# Minibinder mutations against a DVU3141 family protein

The target is a DVU3141 family protein from Desulfovibrionaceae.

Target sequence: MLFNDQVAALPEGSTQYFAESPFGPATIEAGALYLSGLGNECRSARVTQGTMSHRFALCKDEKGAWRFIPSVFESVSR

Starting binder: SEQEEAEARLFRQIIAAMQKAIREGKSPGGKLKILKIFRKKAEELGSPINIKLVDILENHADDDELLKEILVHQLQELKEQQ

In silico complex, binder last:
């Protein structure tokens, strides 16, 4: 909950180091806000740990809570 | 390659089957039975991305609202790989 809210509140394009994240110690880059194919407000994000990075998303549910949306695809490092 | 195309086809099949299961009001147990079949197909194909997809979907089988977002997100991600 707190992590999702913190990332959702970051300015687009900003990064922040989180010592305690769902991924462990990691740097999070907040991406663009968008509407999902279901019409819900979402935010793209990227987690970087060393040379590896992965994308994930946060989407608001009908109660307004930000929910973690995992991806099965890994991004290439950079 | 033929392997990558087969993986993408199975990926879409899993997503479509789960979207249909949600539309039809299948119980969490019913969804898990569907996913068990697809896990076997993913293993036979040797497709780590499909095994991971099944893992994620199994973990959210009892939350249809979140499952819908996860399914749509994976389809969008697949399109970006192509």
């Amino acid at each position: 909950m707190l992590f999702n809210d913190q990332v959702a509140a970051l300015p687009e394009g900003s990064t922040q180091y989180f010592a305690e994240s769902p991924f462990g110690p990691a740097t999070i880059e907040a991406g663009a806000l968008y509407l999902s194919g279901l019409g819900n407000e979402c935010r793209s994000a990227r987690v970087t740990q060393g040379t590896m990075s992965h994308r994930f998303a946060l989407c608001k549910d009908e109660k307004g809570a930000w929910r973690f949306i995992p991806s099965v695809f890994e991004s290439v490092s950079r | 390659s033929e392997q990558e195309e087969a993986e993408a086809r199975l990926f879409r099949q899993i997503i479509a089957a789960m979207q249909k299961a949600i539309r039809e009001g299948k119980s969490p147990g019913g969804k898990l039975k569907i996913l068990k079949i697809f896990r076997k197909k993913a293993e036979e194909l040797g497709s780590p991305i499909n095994i991971k997809l099944v893992d994620i979907l199994e973990n959210h089988a009892d939350d249809d609202e979140l499952l819908k977002e996860i399914l749509v997100h994976q389809l969008q991600e697949l399109k970006e790989q192509q």

All structures and binding effects here are computational predictions, with no experimental measurements behind them.

## Step 1: Asp63Ile/Val72Trp/His73Ile

The starting binder is the first reference. Its loop residue Asp63 forms a salt bridge with target Arg67, while on helix 4, Val72 touches target Leu38 and His73 meets target Ile69 and Ser71. The variant scores far below the reference and has no reliable placement. The lost charge pair or the bulky tryptophan could be responsible.

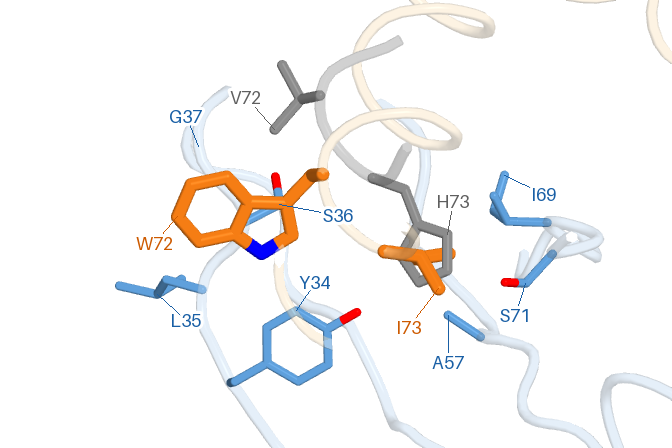
His73Ile and Val72Trp near target Leu35, Ser36 and Ile69, with old side chains gray, new ones orange and target residues blue. Dashes in these pictures mark polar contacts in a single prediction; the text counts only contacts that most of the models share.

## Step 2: Ile49Thr/Leu66Trp/Gln74Tyr

Binder Ile49, on helix 3, grazes target Val72 and Phe73. On helix 4, Leu66 touches target Arg67, and Gln74 hydrogen-bonds to the backbone of target Pro70 and Val72. The variant is a better predicted binder and becomes the reference.

Thr49 sits against both residues that isoleucine grazed, and Trp66 spreads over target Cys59, Asp61, Arg67 and Ile69. Tyr74 keeps the bond to Pro70 and lies against target Ile69 and Val72. The larger rings plausibly bury more nonpolar surface, though no mutation is tested alone.

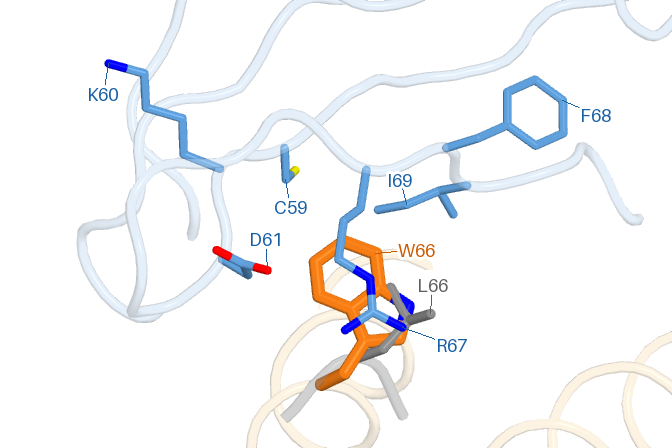
Leu66Trp beside target Cys59, Asp61, Arg67 and Ile69.

## Step 3: Thr49Tyr/Leu53Trp/Glu77Met/Gln81Leu

Binder Thr49 contacts target Val72 and Phe73, Leu53 brushes that valine, and Glu77 and Gln81 touch the phenylalanine. These mutations are predicted to destabilize the complex severely, leaving its arrangement uncertain. Two large rings on helix 3 may crowd the target loop.

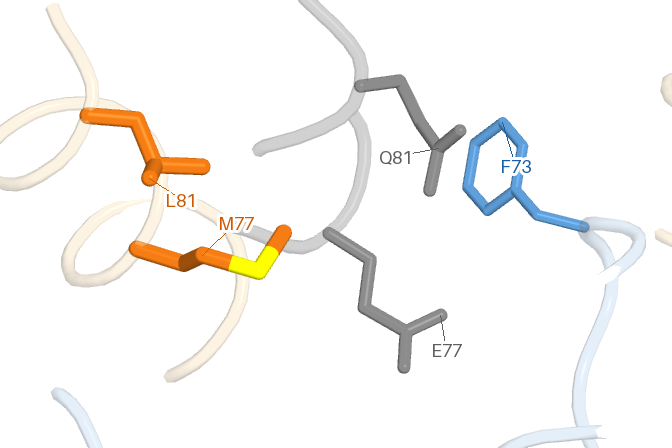
Glu77Met and Gln81Leu near target Phe73, overlaid on the reference pose.

## Step 4: Glu69Asp/Val72Glu/His73Phe/Gln81Arg

Binder Glu69 hydrogen-bonds to target Ser36 and Asn40 and touches Leu38 and Cys59. Binder Val72 meets target Gly37 and Leu38, His73 meets target Ile69, and Gln81 meets target Phe73. Superior by the score, this variant is the new reference.

Asp69 keeps both hydrogen bonds with a shorter side chain, and Glu72 touches target Ser36 and bonds to the Gly37 backbone. Binder Phe73 covers target Phe56, Ala57 and Ile69, while Arg81 stays on target Phe73. Fuller coverage of the nonpolar strand residues and the added hydrogen bond may both help.

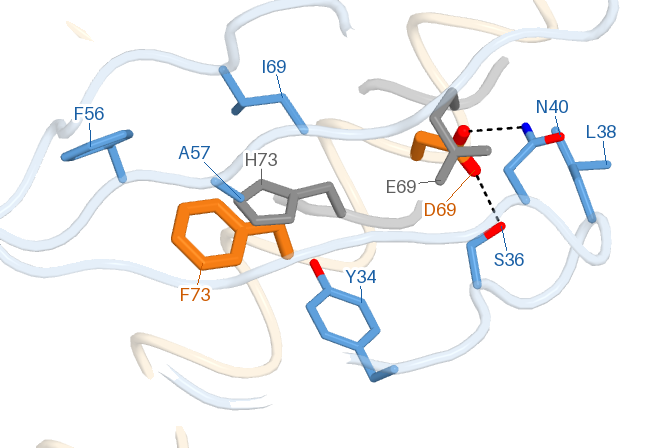
Glu69Asp and His73Phe among target Ser36, Asn40, Phe56, Ala57 and Ile69.

## Step 5: Phe11Lys/Leu53Phe/Ile70Tyr/Phe73Val

Binder Phe11, on helix 1, rests on target Val72 and Phe73, and Leu53 skims that valine. Binder Ile70 and Phe73 both touch target Ile69, the ring also reaching Phe56 and Ala57. The variant is expected to be a much weaker binder, with no dependable pose. Valine may leave the strand surface uncovered, or the new rings may not fit.

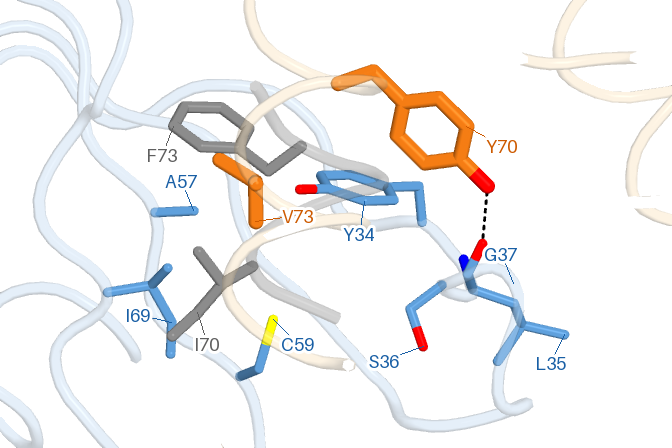
Phe73Val and Ile70Tyr near target Tyr34, Ala57, Cys59 and Ile69.

## Step 6: Phe11Ile/Asp69Asn/Ile70Met

Binder Phe11 contacts target Val72 and Phe73, Asp69 bonds to target Ser36 and Asn40, and Ile70 touches target Ile69. The variant scores below the reference.

Ile11 keeps only the phenylalanine contact, although binder Leu53 now meets the valine. Asn69 and Met70 retain their partners. The contacts explain little, but neutral asparagine may make weaker hydrogen bonds than aspartate.

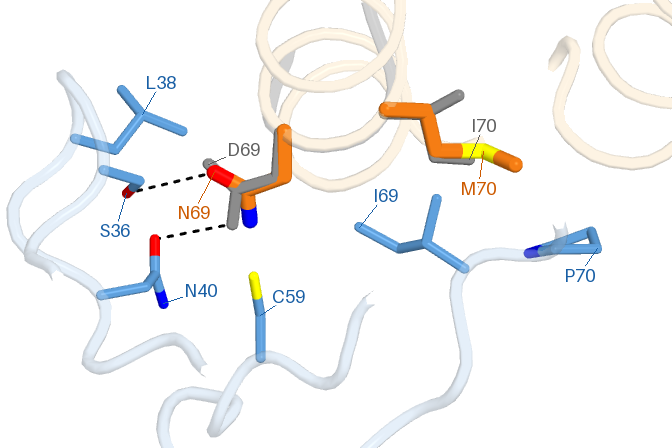
Asp69Asn and Ile70Met beside target Ser36, Asn40 and Ile69.

## Step 7: Asp63Glu

Binder Asp63 pairs with target Arg67 from the loop before helix 4. The score is essentially unchanged, and the reference stays. Glu63 makes the same salt bridge, suggesting that the loop accommodates either length of acid.

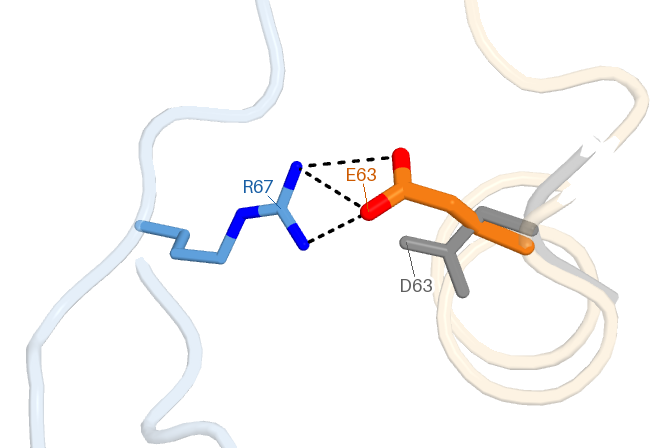
Asp63Glu next to target Arg67.

## Step 8: Asp63Ser/Glu72Arg/Arg81His

Binder Asp63 forms the salt bridge to target Arg67, Glu72 engages target Ser36 and Gly37, and Arg81 lies on target Phe73. This is a far poorer predicted binder, and its position on the target is unresolved. Removing two acids probably sacrifices both the salt bridge and the backbone hydrogen bond.

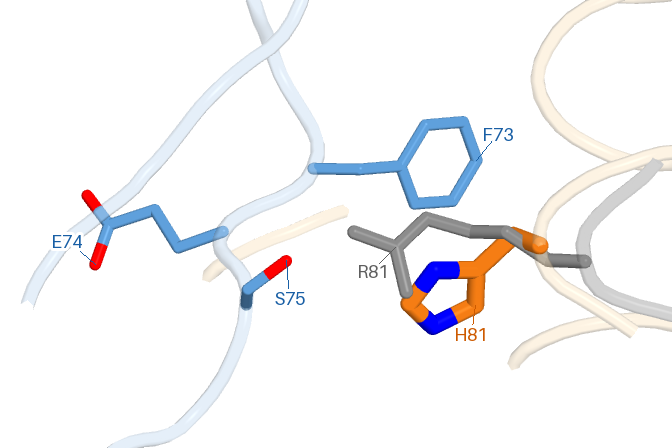
Arg81His near target Phe73, Glu74 and Ser75, overlaid on the reference pose.

## Step 9: Phe11Ser/Leu78Phe/Arg81Lys

Binder Phe11, Leu78 and Arg81 all touch target Phe73, and Phe11 also reaches target Val72. The variant is inferior by the score.

Ser11 has no lasting target contact, Phe78 shifts to the valine, which binder Leu53 also meets, and Lys81 stays in place. Thinner coverage of target Phe73 is a plausible cost.

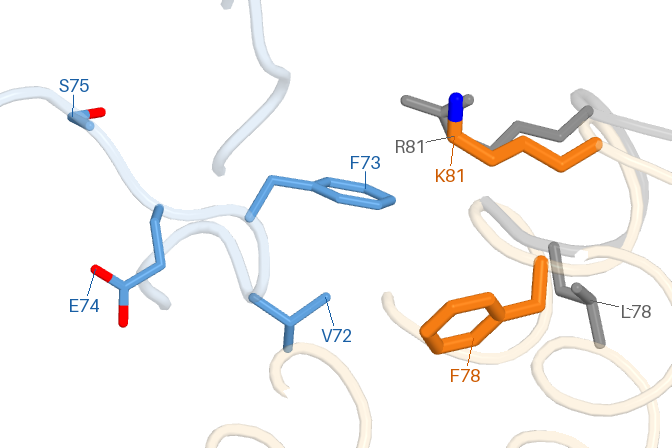
Arg81Lys and Leu78Phe beside target Val72, Phe73 and Glu74.

## Step 10: Glu65Tyr/Ile70Pro/Phe73Asp/Glu77Lys

Binder Glu65 touches target Leu38 and sits near the like-charged Glu62. Binder Ile70 contacts target Ile69, Phe73 covers target Phe56, Ala57 and Ile69, and Glu77 touches target Phe73 and pairs with Arg55. The set is predicted to destabilize the complex greatly, and no clear pose emerges.

Several causes are possible: proline disrupts helices, aspartate suits a nonpolar patch poorly, and lysine would repel the arginine.

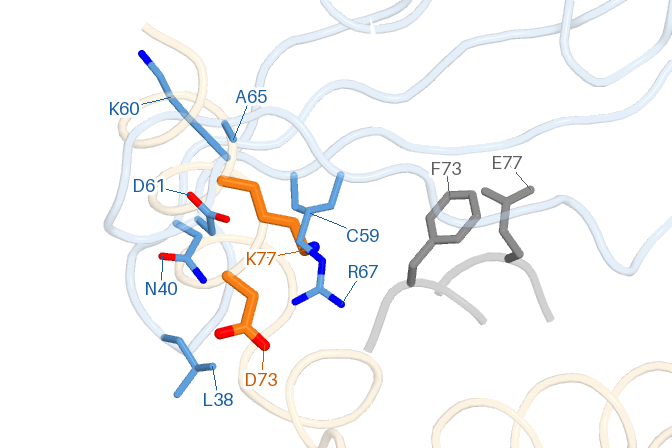
Phe73Asp and Glu77Lys overlaid on the reference pose, with target Leu38, Asn40, Cys59 and Arg67 drawn.

## Step 11: Lys52Glu/Trp66Phe/Glu72Pro

Binder Lys52 bonds to the backbone of target Ser71 and touches target Val72. Binder Trp66 covers target Cys59, Arg67 and Ile69, and Glu72 engages target Ser36 and Gly37. The variant scores well below the reference and cannot be placed with confidence. It likely loses both backbone bonds, while proline may bend helix 4.

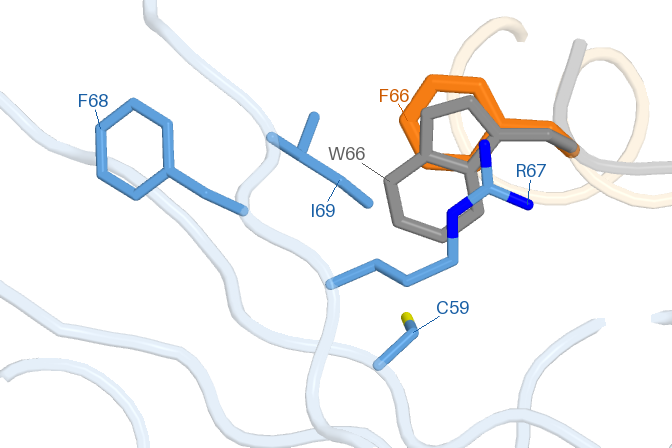
Trp66Phe near target Cys59, Arg67 and Ile69.

## Step 12: Phe11Lys

Binder Phe11 lies against target Val72 and Phe73. Lysine here is predicted to stabilize the complex and is carried into the reference.

Lys11 keeps both contacts, while binder Leu53 gains target Val72 and binder Phe73 gains target Arg55. Lysine's hydrocarbon stem may supply the contact while its charged tip stays in water. The loss in step 5 therefore probably came from the accompanying mutations.

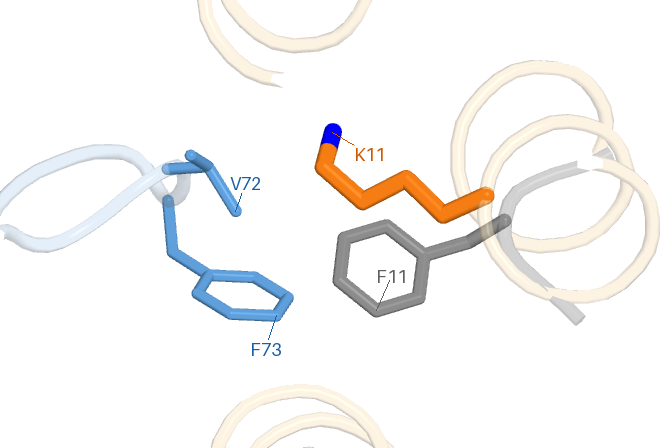
Phe11Lys beside target Val72 and Phe73.

## Step 13: Asp69Glu/Glu72Val/Phe73His

These mutations restore three starting residues. Binder Asp69 bonds to target Ser36 and Asn40, Glu72 engages target Ser36 and Gly37, and Phe73 spans target Arg55, Phe56, Ala57 and Ile69. The result is expected to be a weaker binder.

Glu69 keeps both bonds and adds target Leu38 and Cys59, but binder Val72 touches only Leu38, and His73 only target Ile69. This supports the three replaced residues as a group, probably through strand coverage and the Gly37 bond.

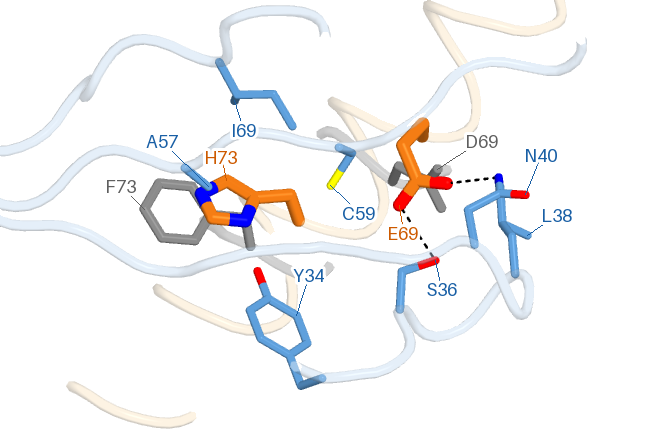
Asp69Glu and Phe73His among target Ser36, Asn40, Ala57 and Ile69.

## Step 14: Lys11Tyr/Asp69Thr/Tyr74Val/Arg81Tyr

Binder Lys11 touches target Val72 and Phe73, and Asp69 bonds to target Ser36 and Asn40. Binder Tyr74 contacts target Ile69, Val72 and Phe73 and bonds to the Pro70 backbone, while Arg81 touches target Phe73 and bonds to the Glu74 backbone. The variant is far inferior by the score.

Tyr11 and Tyr81 keep the nonpolar contacts, but the bond to target Glu74 disappears. Thr69 loses target Ser36, and Val74 retains only target Val72. Binder Lys52 also loses its bond to target Ser71. New hydrogen bonds from binder Glu77 to that loop apparently cannot compensate.

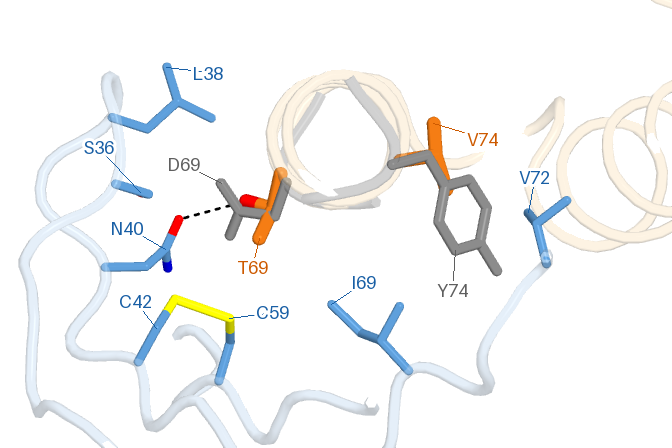
Asp69Thr and Tyr74Val near target Ser36, Asn40, Ile69 and Val72.

## Step 15: Glu72Ile/Glu77Val/Arg81Glu

Binder Glu72 and Arg81 bond to the backbone of target Gly37 and Glu74, respectively. Binder Glu77 pairs with target Arg55 and, like Arg81, touches target Phe73. The variant is a much poorer predicted binder.

Ile72 only brushes the glycine, Val77 keeps just the phenylalanine, and Glu81 makes no persistent contact. Losing three polar links together is the likely reason.

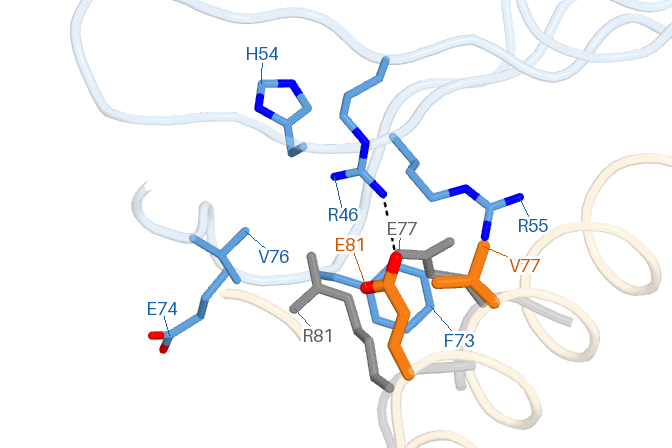
Glu77Val and Arg81Glu near target Arg55, Phe73 and Glu74.

## Step 16: Asp69Glu/Glu72Gln/Tyr74Lys

Binder Asp69 and Glu72 engage target Ser36, Gly37 and Asn40, while Tyr74 lies along the target stretch from Ile69 to Phe73. This combination scores far below the reference and yields no trustworthy pose. Glu69 was compatible with a defined complex earlier, so suspicion falls more on the other two mutations.

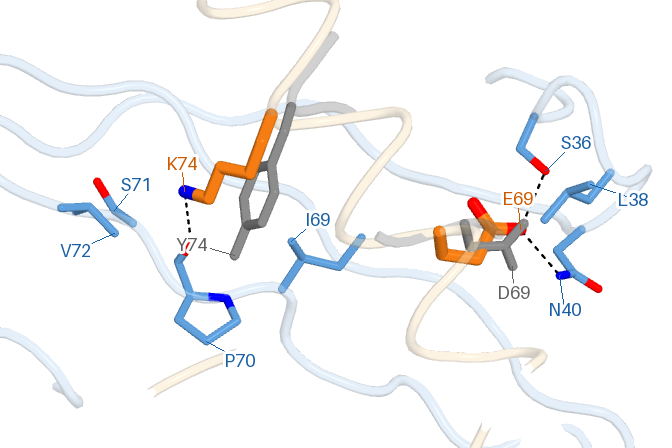
Asp69Glu and Tyr74Lys near target Ser36, Asn40, Pro70 and Val72.

## Step 17: Glu77Trp

Binder Glu77 lies against target Arg55 and Phe73, forming a salt bridge with the arginine. This one mutation is predicted to destabilize the complex sharply, leaving the binder's placement in doubt. Tryptophan cannot make the salt bridge and may be too large for the space.

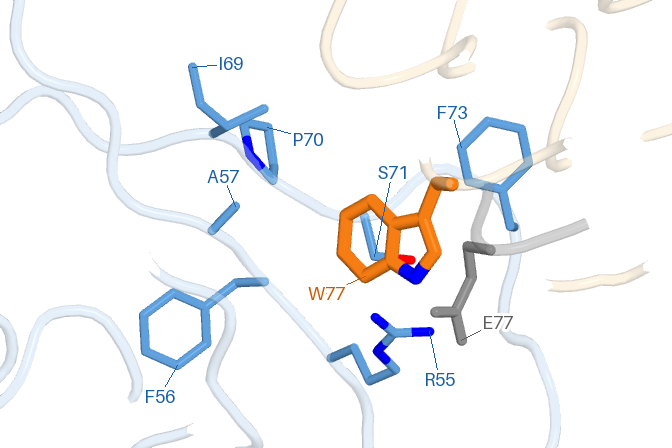
Glu77Trp among target Arg55, Ser71 and Phe73.

## Step 18: Tyr74Glu

Binder Tyr74 contacts target Ile69, Val72 and Phe73 and bonds to the Pro70 backbone. With glutamate, the design is expected to be a far weaker binder and has no well-defined pose. Neutral glutamine held a pose in the starting binder, so the trouble may be a charge beside nonpolar residues and a carbonyl, as well as the missing ring.

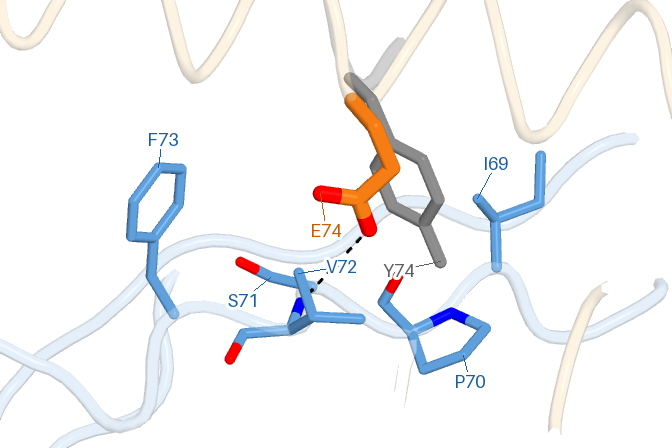
Tyr74Glu beside target Ile69, Pro70, Val72 and Phe73.

## Final design and target preferences

The best design is the reference from step 12, carrying Phe11Lys/Ile49Thr/Leu66Trp/Glu69Asp/Val72Glu/His73Phe/Tyr74 in place of Gln74, together with Gln81Arg. It scores far above the starting binder, and its interface is predicted with confidence.

Final binder: SEQEEAEARLKRQIIAAMQKAIREGKSPGGKLKILKIFRKKAEELGSPTNIKLVDILENHADDDEWLKDILEFYLQELKERQ

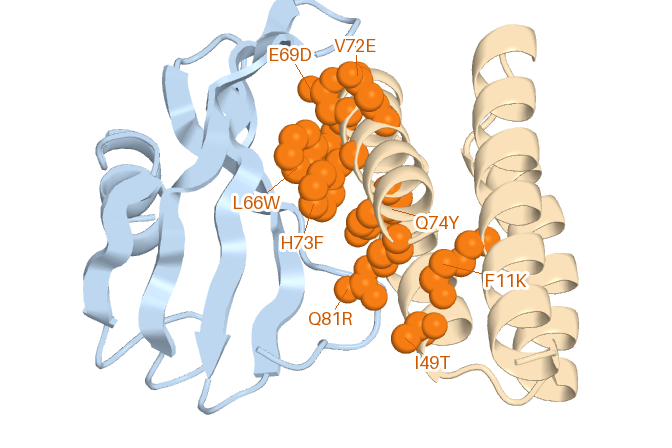
The final complex, with the target pale blue, the binder pale orange and side chains that differ from the start as orange spheres.

The predictions favor three aromatic residues on binder helix 4 around target Ile69. Trp66 also covers target Cys59 and Arg67, Phe73 reaches the strand from target Arg55 to Ala57, and Tyr74 lies along the target loop and bonds to the Pro70 backbone. Target Val72 and Phe73 are further enclosed by binder Lys11, Thr49, Lys52, Leu53, Leu78 and Arg81, with lysine favored over phenylalanine at position 11.

The favored polar contacts come largely from binder acids: Asp or Glu at 63 for target Arg67, Asp69 for target Ser36 and Asn40, Glu72 for the target Gly37 backbone, and Glu77 for target Arg55. Binder Lys52 and Arg81 add hydrogen bonds to the target loop's backbone.

The clearest things to avoid are glutamate at binder position 74 and tryptophan at 77, each of which scores far lower on its own. Prolines in helix 4, large rings at 49 or 53, and removal of the interface acids also look unfavorable, though that evidence comes from combined mutations.